# Fitting a nanobody to phosphoglycolate phosphatase

The surface that the nanobody covered on its target, a phosphoglycolate phosphatase from Acidobacteriota, was made mostly of helices and loops, with hydrophobic side chains lying among charged ones.

Target sequence: MRLVLFDIDGTLLSCGRQVGEMFLAALEEVYQRPCAIDGYSFAGKTDPQIVLDLLTAAGLERPAILERLPRMQQLYLGWLEERLDPERMRLLPGVREVLGRLASRRDLQLGLLTGNWRRGAMAKLGRFGLESHFPFGAFGDDGVDRPSLLPVALDRAERVSGRRFRAEETVIVGDSLLDVACGRAHGVPVLAVATGFTSGDALASGGASWVVENLLAAESLLSSHAA

Starting nanobody: EVQLVESGGGLVQTGDSLRLSCAASGSTDDIIYTAWFRQAPGKQRELVARVYSSGITRYADFAKVRFTISRDTAKQTVYLQMSSLRPEDTAVYYCAVYRDAFLYWGQGTQVTVSS

All structures and changes in binding came from computation, with none measured. Numbering runs sequentially along each chain and follows no antibody scheme. Target residues are labelled as such, and the rest belong to the binder, whose binding loops are CDR1, CDR2 and CDR3. Each step was made on the best design so far and compared with it.

1. The I56T variant was predicted to bind the target about as well as the start. In CDR2, I56 had rested against target E81 and E82, while the smaller, more polar threonine reached only the latter. The lost contact apparently mattered little, and the starting design stayed.

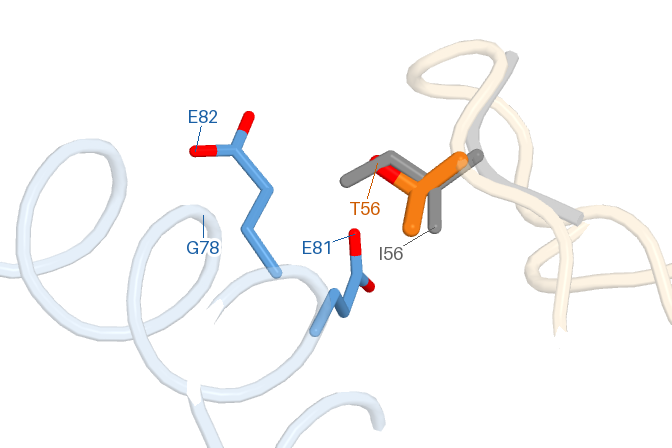
I56T near target G78, E81 and E82, with the old side chain gray, the new one orange and target residues blue. These views use one predicted model apiece and draw its polar contacts as dashes; the text follows the consensus of the predictions, so the two can differ.

2. The verdict on Y52V+R58E was improved predicted binding. In CDR2, valine kept the tyrosine's contact with target E81. R58 had hydrogen-bonded to the backbone of target E81 and E82, whereas E58 formed a salt bridge with target R127. Pairing opposite charges plausibly helped, though neither replacement was tried alone. Both were carried forward.

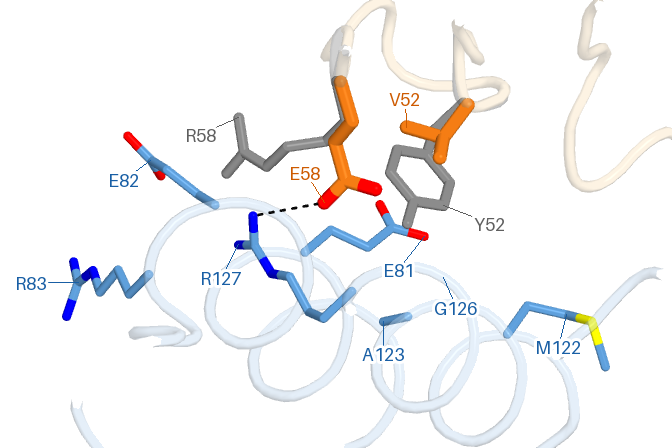
Y52V+R58E with target E81, E82 and R127.

3. After R50M+F102W, the predicted affinity was far lower. R50 in CDR2 had made a salt bridge with target E131 and a hydrogen bond to the backbone of target M122. F102 in CDR3 had nestled against target F136, R156, R159 and V160. Methionine lacks the charge and tryptophan is bulkier, but the variant could not be placed reliably, so the cause stayed uncertain. Both were dropped.

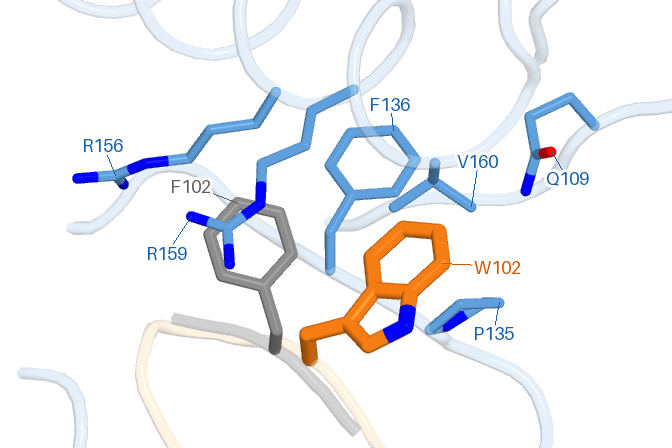
F102W laid onto the earlier design's pose, beside target F136, R156, R159 and V160.

4. The R50S+Y104Q variant was predicted to bind far worse and was discarded. Serine only grazed target G126, giving up the arginine's polar bonds, and I56 lost touch with target E81. In CDR3, Y104 had merely brushed target R159, and glutamine found no lasting partner. The shortening at position 50 seemed the likelier cause, though it was not isolated.

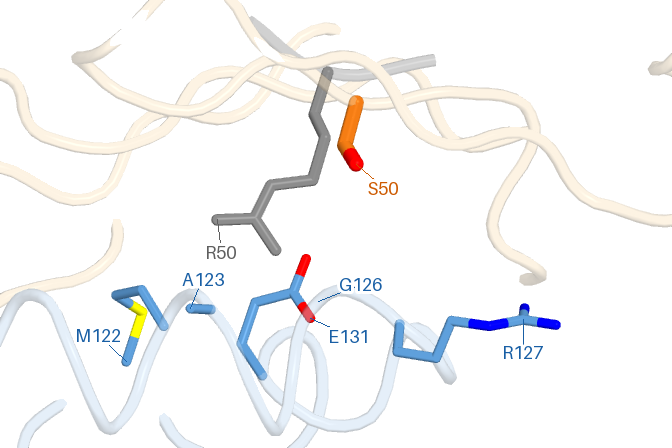
R50S with target M122, G126 and E131.

5. For Y33F+Y98W, the prediction was improved binding. In CDR1, F33 lay against target M122 and E131, as the tyrosine had. In CDR3, Y98 had touched target M122 and F139, and the larger tryptophan also reached target F134, P135 and F136. Contacts of V52 with target E81 and A101 with target F139 lapsed. Rings without hydroxyls may have suited this largely hydrophobic patch, but the gain belonged to the pair, and both were kept.

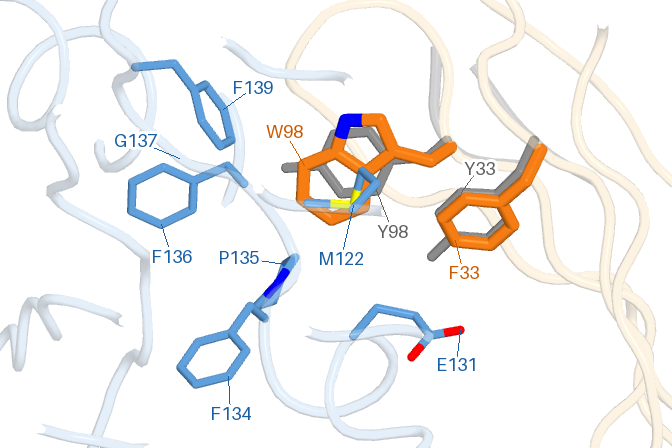
Y33F+Y98W with target M122, E131, F134, F136 and F139.

6. After W98F+F102Y, the computed affinity was about the same, and neither replacement was kept. Y102 preserved the phenylalanine's contacts, while F98 drew back to target M122 and F139, and framework L47 left target G129. This suggested that tryptophan's extra reach was not essential.

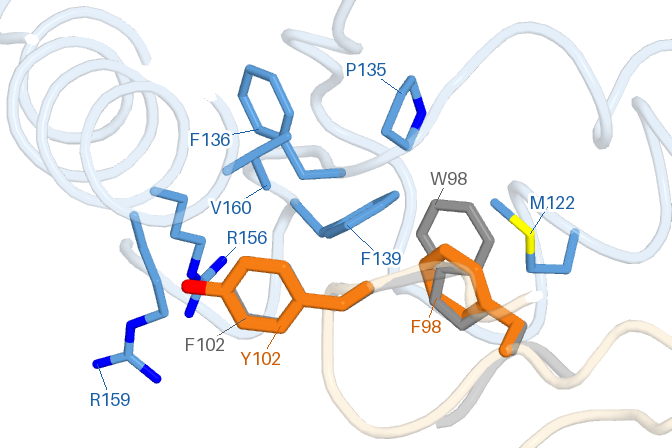
W98F+F102Y with target M122, F136, F139 and R159.

7. The I32L+W98Y variant was expected to bind worse and was set aside. I32 in CDR1 had leaned on target R118, R119 and M122, but the differently branched leucine missed the methionine. Y98 held only target M122, and L47 again left target G129. Thinner hydrophobic packing at either replaced position could explain the decline.

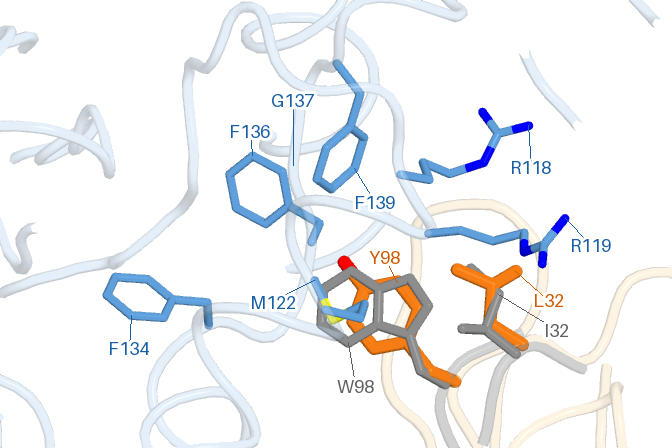
I32L+W98Y with target R118, R119, M122 and F139.

8. The result for S54N+F102I was much poorer predicted binding, and the pair was dropped. In CDR2, N54 turned a faint touch on target E81 into a hydrogen bond, and A101 regained target F139. Yet I102 kept only target V160, losing target F136, R156 and R159. Losing the broad aromatic face probably outweighed those gains.

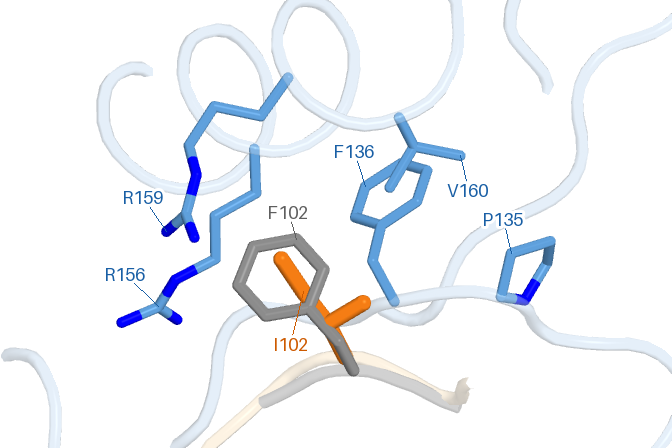
F102I with target F136, R156, R159 and V160.

9. After R50M+D100W, the modelled affinity was far lower, so neither was retained. The replacements removed the charges behind the salt bridges from R50 to target E131 and from D100, in CDR3, to target R118. That may have been costly, but without a trustworthy bound arrangement the new contacts could not be read.

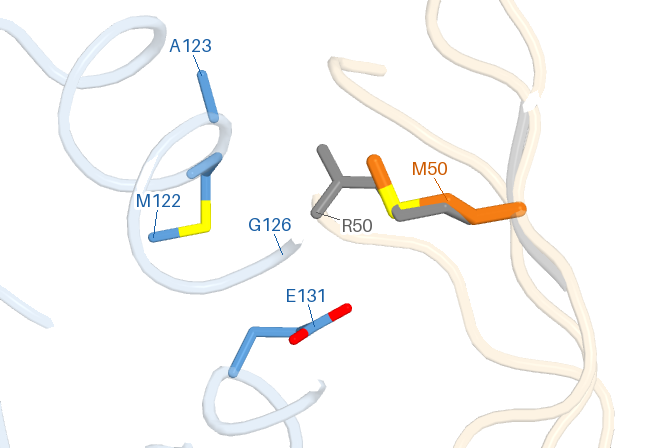
R50M laid onto the earlier design's pose, beside target M122, G126 and E131.

10. The R50D+F102S variant was predicted to bind far worse and was rejected. No dependable placement emerged, leaving only inference. Aspartate would bring a negative charge toward target E131, the arginine's former partner, and serine would leave bare much of the surface that F102 had covered.

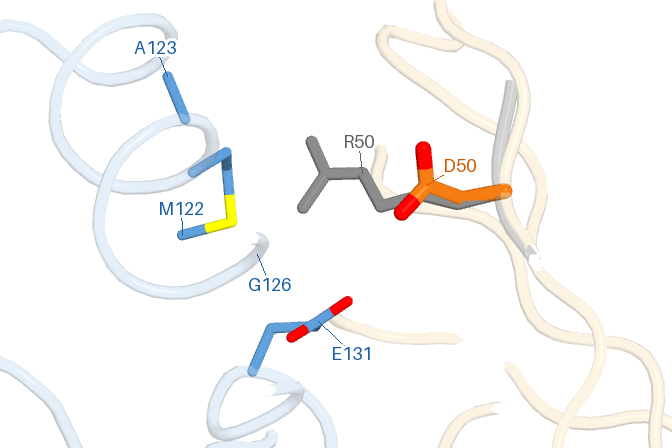
R50D laid onto the earlier design's pose, beside target M122, G126 and E131.

11. The bottom line on F102Y was essentially unaffected binding in the prediction. Tyrosine met the same target residues, F136, R156, R159 and V160, although L47 slipped off target G129. The site seemed to accept a hydroxyl on the ring without rewarding it, and F102 stayed.

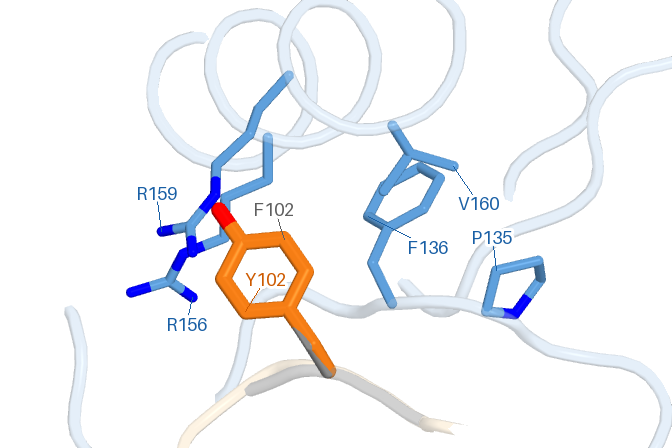
F102Y with target F136, R156, R159 and V160.

12. After F33H, the predicted affinity was higher, and the replacement was kept. Histidine still lay against target M122 and E131 but added a hydrogen bond to that glutamate, which phenylalanine's ring cannot offer. This bond plausibly helped, although the neighbours also rearranged. R50 lost its salt bridge with target E131 and moved its hydrogen bond to the backbone of target G126. W98 gained contact with target E131 as framework F37 lost it, and V52 regained target E81.

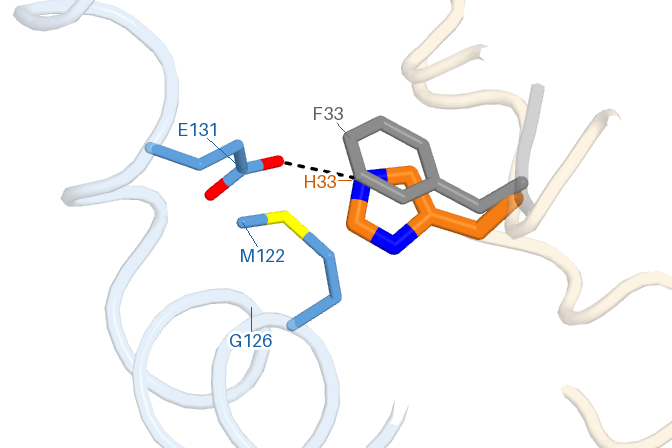
F33H with target M122, G126 and E131.

13. The I32Y+F102E variant was computed to bind far worse and was discarded. Y32 kept the isoleucine's partners, while E102 traded the ring's packing for a salt bridge with target R159. H33 also stopped pressing against target E131, and L103 left target F134. A charge pair appeared to be a poor substitute for the aromatic ring.

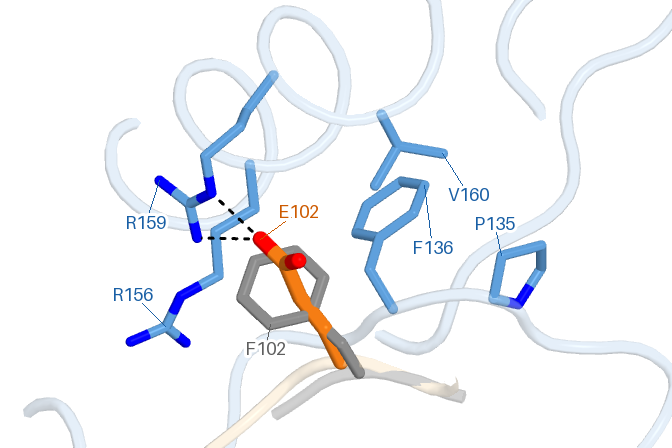
F102E with target F136, R156, R159 and V160.

14. For I56V+F102R, the prediction was much poorer binding, and neither was kept. V56 only skimmed target E81, R102 retained just target V160, and F37 and L103 lost target G129 and F134, respectively. Since a smaller residue at 56 had been tolerated in step 1, suspicion fell on R102, which lacked the ring and put a positive charge near target R156 and R159.

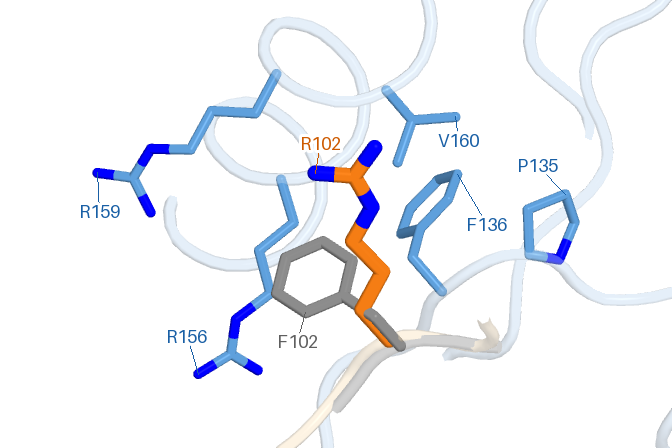
F102R with target F136, R156, R159 and V160.

15. After I32Y, the expected affinity was lower, so I32 stayed. Tyrosine still touched target R118, R119 and M122. Hydrogen bonds appeared from S53, S54 and the D100 backbone to target R119, E81 and R118, respectively, while F37 lost target G129 and I56 lost target E81. These mixed changes did not clearly explain the decline. It was milder than in step 13, implying that F102E had added its own cost there.

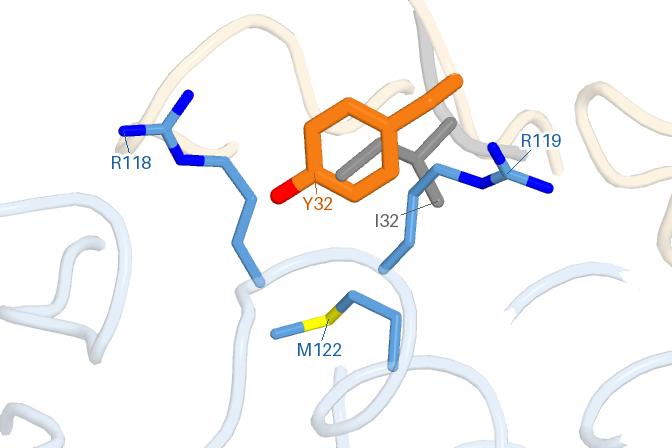
I32Y with target R118, R119 and M122.

The best design overall came from step 12. It carried Y33H+Y52V+R58E+Y98W relative to the start and was predicted to bind far better, with a confidently modelled interface.

Final nanobody: EVQLVESGGGLVQTGDSLRLSCAASGSTDDIIHTAWFRQAPGKQRELVARVVSSGITEYADFAKVRFTISRDTAKQTVYLQMSSLRPEDTAVYYCAVWRDAFLYWGQGTQVTVSS

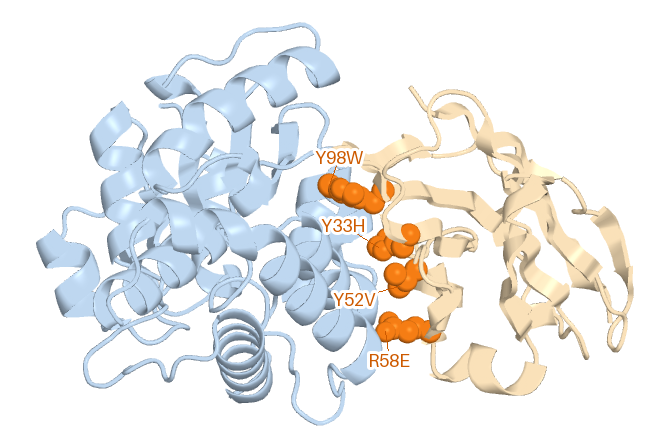
The whole final complex, with the target pale blue, the binder pale orange and side chains that differ from the start as orange spheres.

Against this target, the predictions favored an aromatic CDR3. Position 102 did best with phenylalanine or tyrosine against target F136, R156, R159 and V160. Position 98 suited tryptophan, or apparently phenylalanine, over target M122 and F139. Around them, D100 paired with target R118, and the backbones of A101 and L103 hydrogen-bonded to those of target G137 and P135, though these contacts were never tested separately.

In CDR1, the predictions favored isoleucine at 32 and histidine at 33, the latter bonding to target E131. In CDR2, they favored arginine at 50, with valine at 52 accompanying a glutamate at 58 that faced target R127. Position 56 tolerated threonine.

The changes to avoid were tyrosine at 32, non-aromatic residues at 102 and removal of R50. The last two always came with another replacement, but every variant carrying either was predicted to bind far worse.